# Substitutions in a nanobody against a PTS sugar transporter subunit IIA

The target was PTS sugar transporter subunit IIA from Massilicoli timonensis: MFHLFKKESICVQAPISGTVIALEQVNDPTFAQKLMGDGLAIKPSDHTVCAPIEGELILVADTLHAFGIRAKDGTELLIHIGIDTVMLKGSGFQQLHQQGETIKAQEPIITFSETYLHQKDLDLTTIVIATNAGSKVLGNMREGTIHTGDLLFSLK

The starting binder was a nanobody (VHH): QVQLVESGGSLVQPGGSLRLSCAASGRTFSIYNVGWFRQAPGKEREFVAAIRLSDGRTNYADSAKGRFTLSRDNTKNTVYLQMNSLKPDDTAVYYCAAATNLLLTILPELFDYWGQGTQVTVSS

The predicted pose of the binder on its target:
């Protein structure tokens, strides 16, 4: 009996509804050149950013514009809300969970005020990247309109 | 509260080597990541290298890969950056930074504590 070497895939769900764009289309060279890792981005149509995967909340930025989750297989995701939004110093954001908590997929993590951020004329594109994919390869890359909880991409 | 003190910066010839040290004191049990950034006159601060203290995982900027090596001494709460094959382009003030979150990153805004910097000069 030969053992098949089976790759387990991690399914990354959309943290927010909107329109998917390729990372190369993000207006920030650090993300567009994949210096932090590979993934996708979403131009949002919603204001609640949910956990894209079950795991430990290993980062909540003090300025609330980003959070990170580590899945059980060690995969780490960064969710970065908007472009240059660190400069708001938390204004317009609300934290719903604390760094260190275990989080189920699709639990709300951070909300933002659409009115306030639009008033600041900020790009709200939400970036979802795997920061330590290692030998895993991104697949099932979504295009077009997406809703919170839909498959965004997988890692295998 | 965490304090970071860099040392080891000096003047060296092209092709030379230096070892920078970042000594941490205070609430060091809360530190999970240590990174090195650098800033040349008139340029933006840029990522050089980072190490996650829990598992030793490292990340190097392309400009550092193959030439710079991170290491640590757990008994001294010190992280080292060994810099070999130095070039004039490596001339900068080198900053140590530390993070209380577990994400190994290159984004400066995700580091909570910063040292005062140490000058490295590579002159022809």
């Amino acid at each position: 009996m030969f053992h098949l070497f089976k790759k387990e895939s991690i399914c990354v769900q959309a943290p927010i509804s909107g329109t998917v764009i390729a990372l190369e289309q993000v207006n920030d060279p650090t993300f567009a050149q994949k210096l932090m890792g590979d993934g996708l981005a979403i131009k949002p149509s919603d204001h609640t950013v949910c956990a894209p995967i079950e795991g430990e909340l290993i980062l909540v930025a003090d300025t609330l514009h980003a959070f990170g989750i580590r899945a059980k297989d060690g995969t780490e995701l960064l969710i970065h809300i908007g472009i240059d939004t660190v400069m708001l110093k938390g204004s317009g954001f609300q934290q719903l969970h604390q760094q260190g908590e275990t989080i189920k997929a699709q639990e709300p993590i951070i909300t933002f005020s659409e009115t306030y951020l639009h008033q600041k004329d900020l790009d709200l594109t939400t970036i979802v990247i795997a920061t330590n994919a290692g030998s895993k390869v991104l697949g099932n890359m979504r295009e077009g309109t997406i809703h919170t909880g839909d498959l965004l991409f997988s890692l295998k | 509260q965490v304090q970071l003190v860099e040392s080891g910066g000096s003047l060296v010839q092209p092709g030379g080597s230096l070892r920078l040290s970042c000594a941490a004191s205070g609430r060091t049990f809360s530190i999970y990541n240590v990174g090195w950034f650098r800033q040349a006159p008139g340029k933006e601060r840029e990522f050089v290298a980072a190490i996650r203290l829990s598992d030793g995982r490292t990340n190097y900027a392309d400009s550092a890969k193959g030439r710079f090596t991170l290491s640590r001494d757990n008994t001294k709460n010190t992280v080292y950056l060994q810099m070999n094959s130095l070039k004039p382009d490596d001339t900068a003030v080198y900053y140590c930074a530390a993070a209380t979150n577990l994400l190994l990153t290159i984004l400066p805004e995700l580091f909570d504590y910063w040292g005062q910097g140490t000058q490295v000069t590579v002159s022809s």

The site centred on the target's strand residues I58, L59 and L78. Nonpolar F31, L35, M36 and V86 extended this surface, and polar D62, H65, R70, E76, H80 and Q99 lay around it. The nanobody engaged it mainly through CDR3, with two arginines contributed by CDR2. Numbering is sequential along each chain and follows no antibody scheme.

All structures here were predicted, and every outcome was computed from them rather than measured. Each mutant was made from the best design so far and compared with it.

## L102->R + L103->F + L107->V

With L102->R + L103->F + L107->V in CDR3, the modelled interface deteriorated sharply. The binder's L102 had lain against the target's I58, their backbones hydrogen-bonded. L103 had nestled among the target's I58, L59, L78 and T131, while L107 had met F31 and M36. The mutant could not be placed reliably. Disrupted nonpolar packing was a plausible cause, but no single substitution could be blamed, and the starting design was kept.

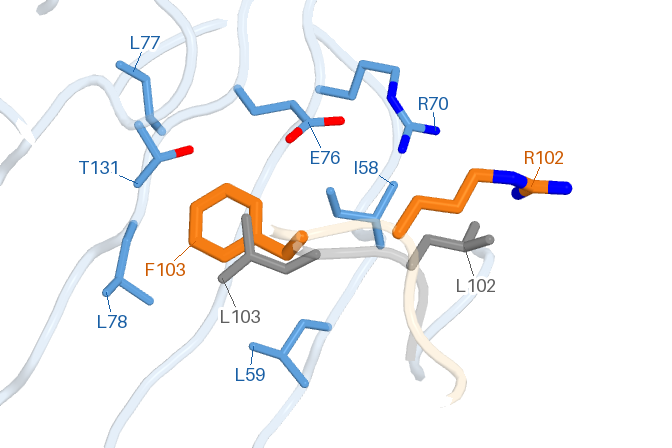
L102->R and L103->F near the target's I58, L59, R70 and L78, with old side chains in gray, new ones in orange and target residues in blue. The close-ups each come from a single predicted structure, whose polar contacts are dashed; the discussion ignores those that don't recur across predictions.

## R52->L + L102->F + T105->D

The combination R52->L + L102->F + T105->D also caused a large deterioration. In CDR2, R52 had formed a salt bridge with the target's E76, despite the like charge of R70 nearby, and leucine could not replace that pairing. Phenylalanine added bulk where L102 had met the target's I58, and aspartate put a charge where T105 had grazed M36. No dependable binding arrangement emerged to distinguish these possible costs, and the substitutions were dropped.

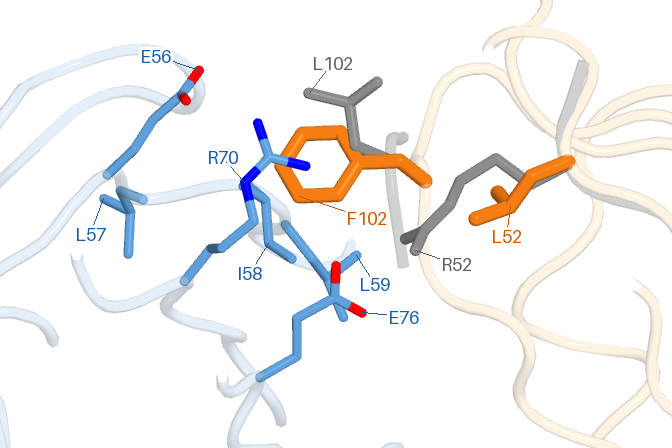
R52->L and L102->F, with the mutant overlaid on the earlier pose, near the target's I58, R70 and E76.

## F29->S

F29->S left the modelled interface essentially unchanged. Neither residue at this CDR1 position made lasting contact with the target, which probably explained why losing an aromatic ring mattered so little. F29 was retained.

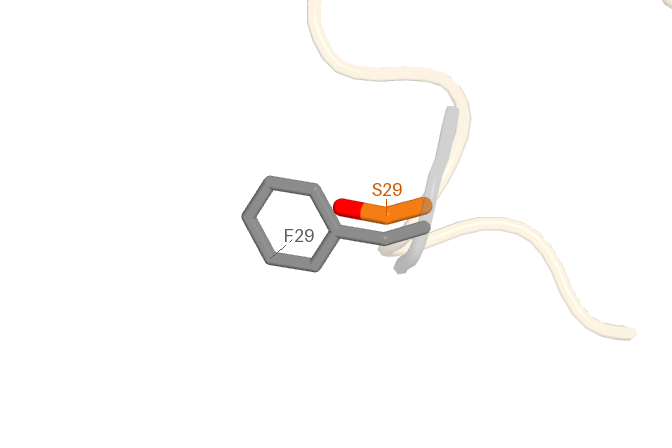
F29->S, with no target residue near enough to be drawn.

## R57->S + T100->N + L110->M

The modelled interface deteriorated with R57->S + T100->N + L110->M. The binder's R57, in CDR2, had rested against the target's N132, a contact that the shorter serine lost. N100 preserved the backbone hydrogen bond to the target's Q99, and M110 kept the contact with L59 while also reaching A61. The lost arginine contact may have mattered, as may the greater flexibility of methionine, but neither was tested alone. None of the three was kept.

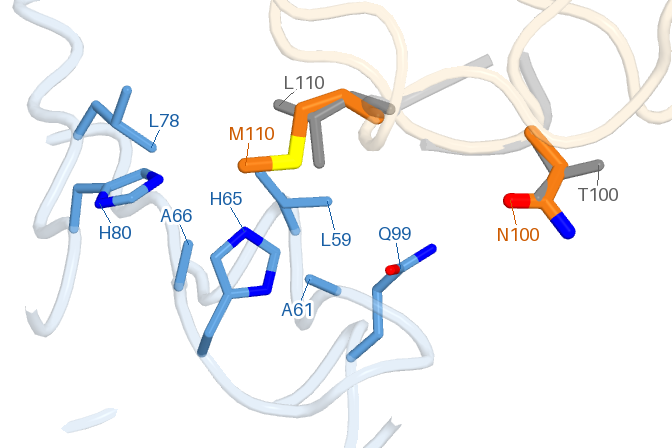
T100->N and L110->M beside the target's L59, A61, L78 and Q99.

## N101->G

N101->G improved the modelled interface. Asparagine had leaned on the target's L59, whereas glycine only brushed I58, L59 and Q99, so the contacts did not explain the gain. Glycine may have eased the loop's backbone geometry, or removed a polar amide that was poorly suited to a leucine neighbour. This mutant became the best design so far.

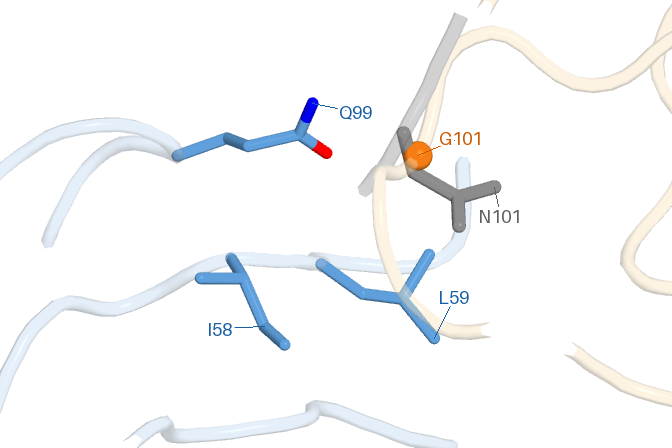
N101->G next to the target's I58, L59 and Q99.

## L107->F

A steep deterioration followed L107->F. The binder's leucine had fitted against the target's F31 and M36, but with phenylalanine the prediction settled on no trustworthy complex. Both side chains are hydrophobic, so shape was the likelier problem: a broad, rigid ring may not have fitted the space that leucine occupied. L107 stayed.

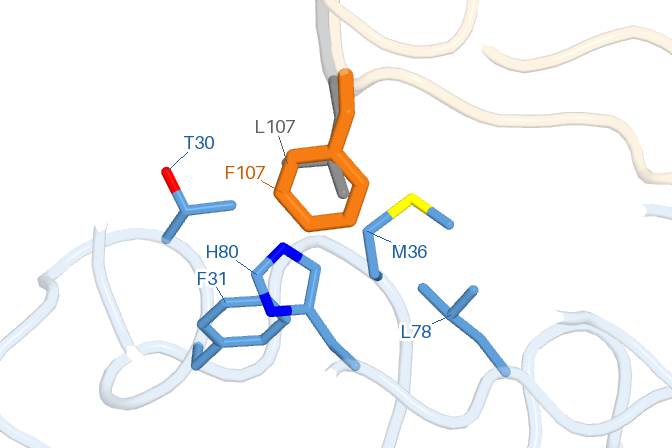
L107->F among the target's T30, F31, M36, L78 and H80.

## T100->Y

T100->Y made the modelled interface much worse. Threonine had been joined to the target's Q99 by a backbone hydrogen bond, while tyrosine made only glancing contact with that residue. Because the bond involved main-chain atoms, its loss suggested that the bulky ring had shifted the loop. The substitution was discarded.

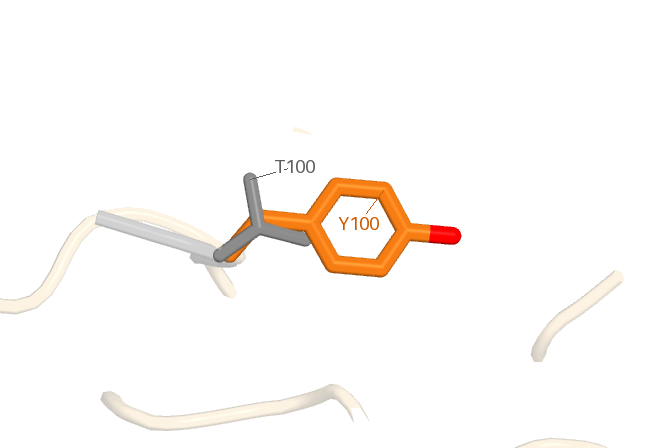
T100->Y, shown without target residues because none lay close enough.

## E109->S

After E109->S, the modelled interface held about steady. In the best design so far, the binder's glutamate hydrogen-bonded to the target's H80 and touched V86. Serine kept the V86 contact and bonded to H65 instead. One histidine partner apparently compensated for the other, suggesting that a negative charge was not essential here. With no clear gain, E109 remained.

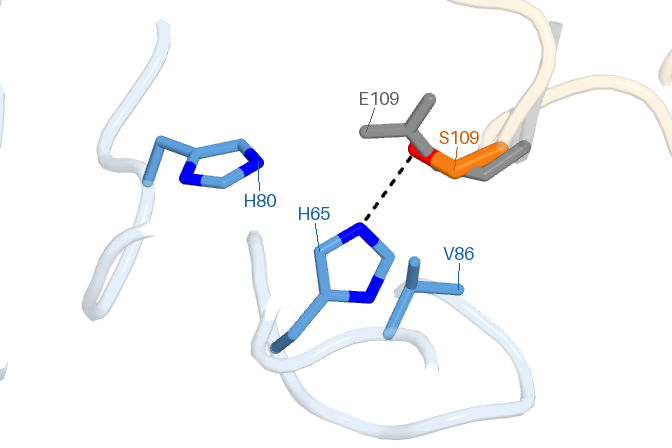
E109->S with the target's H65, H80 and V86.

## L110->Y

Under L110->Y, the modelled interface deteriorated severely. The binder's leucine had made a nonpolar contact with the target's L59, and the mutant had no reliable placement. Tyrosine's larger ring and polar hydroxyl may have been hard to accommodate against this aliphatic surface. It was not adopted.

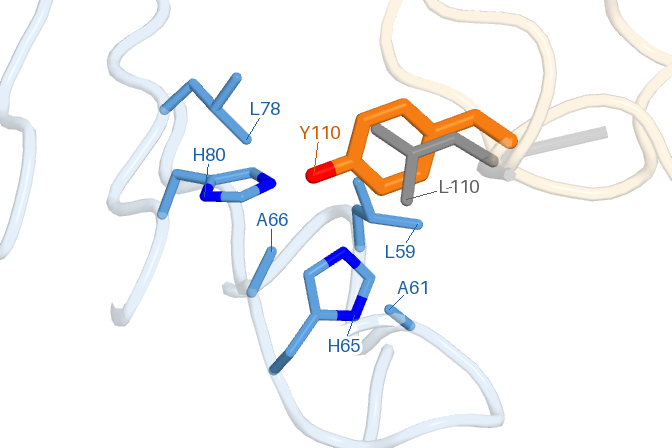
L110->Y near the target's L59, A61, H65, L78 and H80.

## L110->I

L110->I likewise brought a large deterioration. Isoleucine matches leucine in size and is similarly hydrophobic, yet the contact with the target's L59 gave way to an uncertain complex. Its branch sits closer to the backbone, which could have altered either the packing or the loop conformation. Together with the tyrosine result, this suggested a need for leucine's particular shape, and L110 was kept.

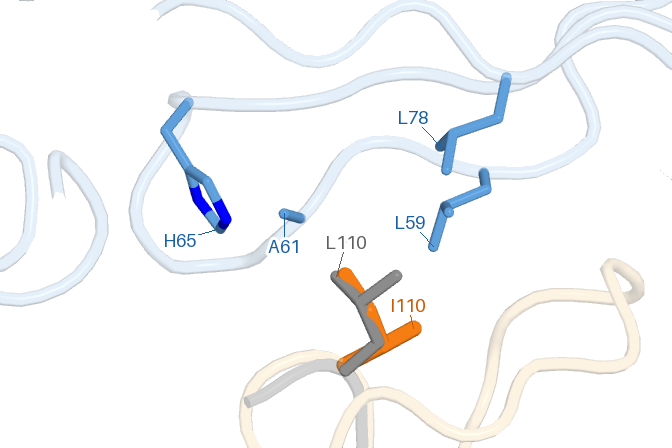
L110->I beside the target's L59, A61, H65 and L78.

## G101->D + L102->F + T105->Y

The mutant G101->D + L102->F + T105->Y had a far poorer modelled interface. The binder's G101 had skimmed the target's I58, L59 and Q99, L102 had made the backbone bond to I58, and T105 by now rested against M36. A charge and two aromatic rings entered this mostly nonpolar region together, and no credible binding geometry resulted. L102->F had now appeared in two sharply deteriorated mutants, though never alone, so its role stayed uncertain. All three were set aside.

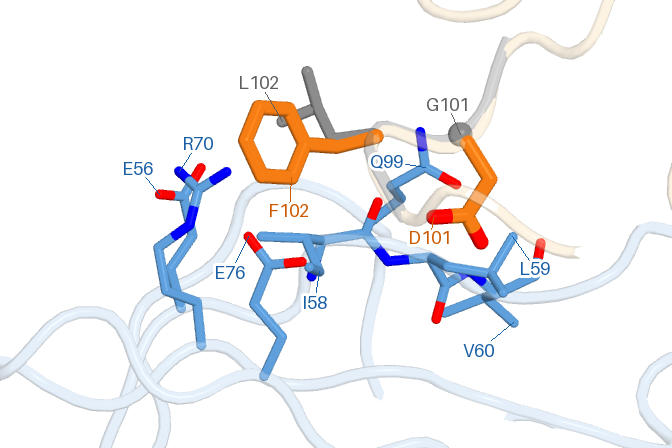
G101->D and L102->F, with the mutant superimposed on the earlier pose, near the target's I58, L59, R70 and Q99.

## T100->K

With T100->K, the modelled interface improved. Lysine preserved the backbone hydrogen bond to the target's Q99 and added a salt bridge with D62. Unlike tyrosine, its slender, flexible chain apparently fitted without disturbing the loop, and it offered a complementary charge that threonine and asparagine lacked. K100 joined G101 in the best design so far.

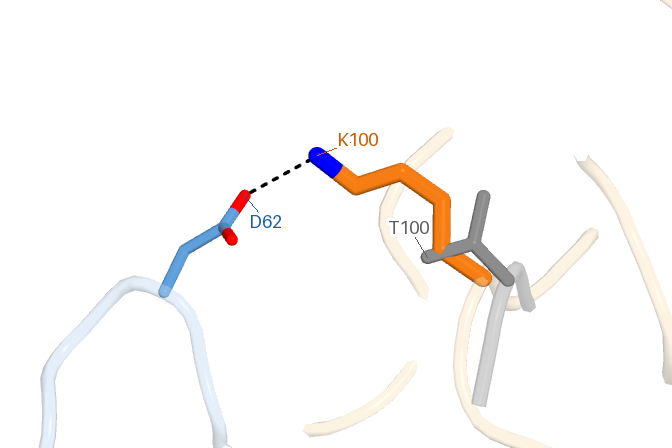
T100->K and the target's D62.

## G101->H + L102->Q + D112->N

The modelled interface improved again with G101->H + L102->Q + D112->N. The binder's H101 lay against the target's L59, which glycine had scarcely reached, so position 101 evidently did not have to be small. Q102 kept the backbone bond to I58, made side-chain contact with I58 and R70, and hydrogen-bonded to R70.

At binder position 112, aspartate had sat near the like charge of the target's D62. Neutral asparagine replaced that likely repulsion with a hydrogen bond. Each change was chemically reasonable, but their shares of the gain could not be separated. All three were carried forward.

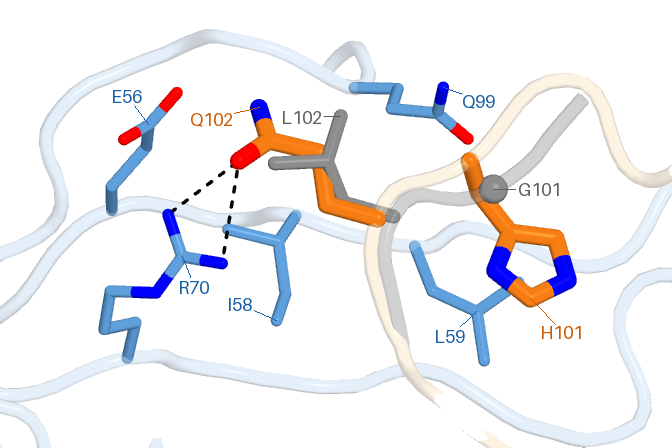
G101->H and L102->Q alongside the target's E56, I58, L59, R70 and Q99.

## L103->K

L103->K led to a marked deterioration. The binder's leucine had been surrounded by the target's I58, L59, L78 and T131, and the lysine mutant could not be positioned with any certainty. Burying a charged amine among largely nonpolar groups is costly, which probably accounted for the result. L103 was retained.

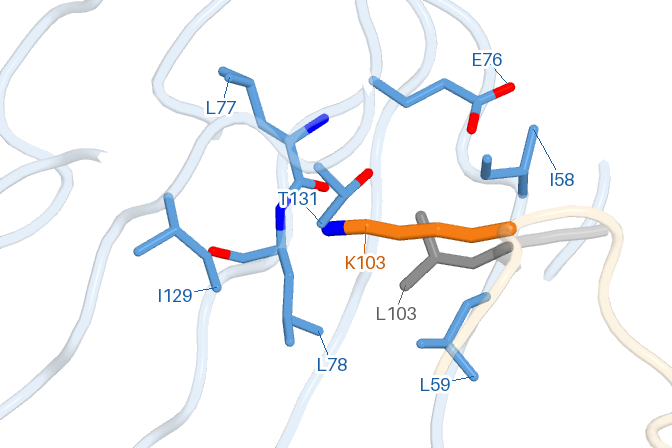
L103->K, with the mutant laid over the earlier pose, among the target's I58, L59, L78 and T131.

## L103->W + T105->V + N112->H

With L103->W + T105->V + N112->H, the modelled interface deteriorated greatly. Tryptophan kept leucine's neighbours on the target, reached G68, E76 and L77 as well, and hydrogen-bonded to E76. However, V105 lost the contact with the target's M36, and H112 exchanged the hydrogen bond to D62 for a faint touch.

Elsewhere, the binder's R52 lost its salt bridge to E76, R57 left N132, and K100 lost its backbone bond to Q99. The large indole may have displaced the nanobody, although its effect was not isolated. Added contact at one position did not offset these wider losses, and the mutant was not kept.

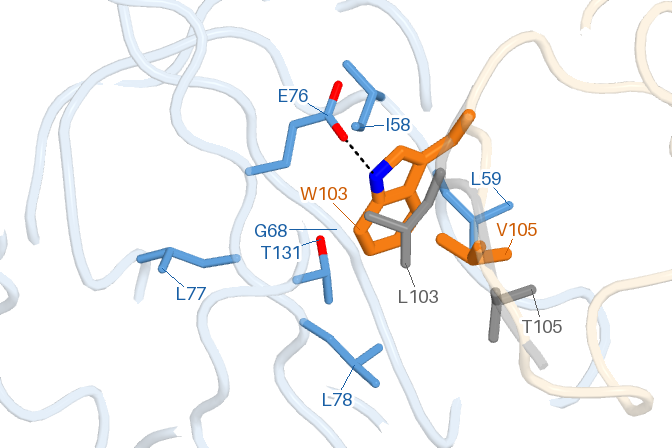
L103->W and T105->V, with the target's I58, L59, E76, L78 and T131 among the residues drawn.

## The final design

The best design overall carried T100->K + N101->H + L102->Q + D112->N relative to the start. Its modelled interface was greatly improved and was predicted with confidence.

Its sequence was: QVQLVESGGSLVQPGGSLRLSCAASGRTFSIYNVGWFRQAPGKEREFVAAIRLSDGRTNYADSAKGRFTLSRDNTKNTVYLQMNSLKPDDTAVYYCAAAKHQLLTILPELFNYWGQGTQVTVSS

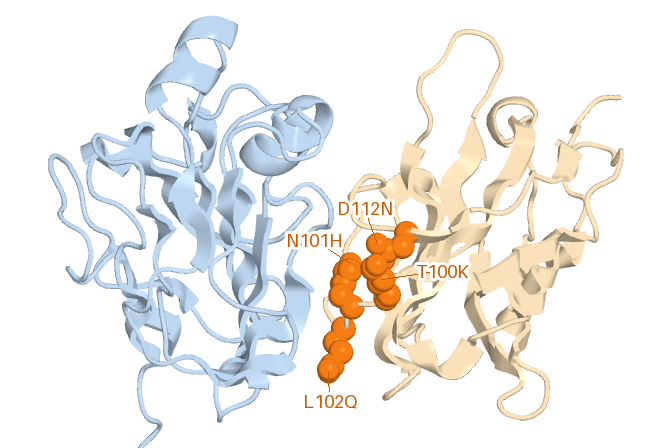
The whole final complex, with the target in pale blue, the binder in pale orange and the side chains that differ from the start as orange spheres.

## What the predictions favored at this site

The predictions favored a nonpolar CDR3 core of precise shape. The binder's L103 sat among the target's I58, L59, L78 and T131, L107 met F31 and M36, and L110 covered L59. I106, which was never varied, and T105 added contact around the target's M36.

Around that core, the predictions favored complementary polar groups. The clearest case was lysine at binder position 100, paired with the target's D62. H101 against L59, Q102 bonded to R70 and neutral N112 bonded to D62 were favored as a set. The best design also preserved the backbone bonds to the target's I58 and Q99, along with the CDR2 contacts from R52 to E76 and from R57 to T131 and N132. Serine was tolerated at binder positions 29 and 109.

The changes to avoid, on these predictions, were a positive charge at binder position 103, the aromatic replacements tried at 100, 107 and 110, and even isoleucine at 110. Aromatic residues at 102 and 103 were suspect too, although they were tested only in combination.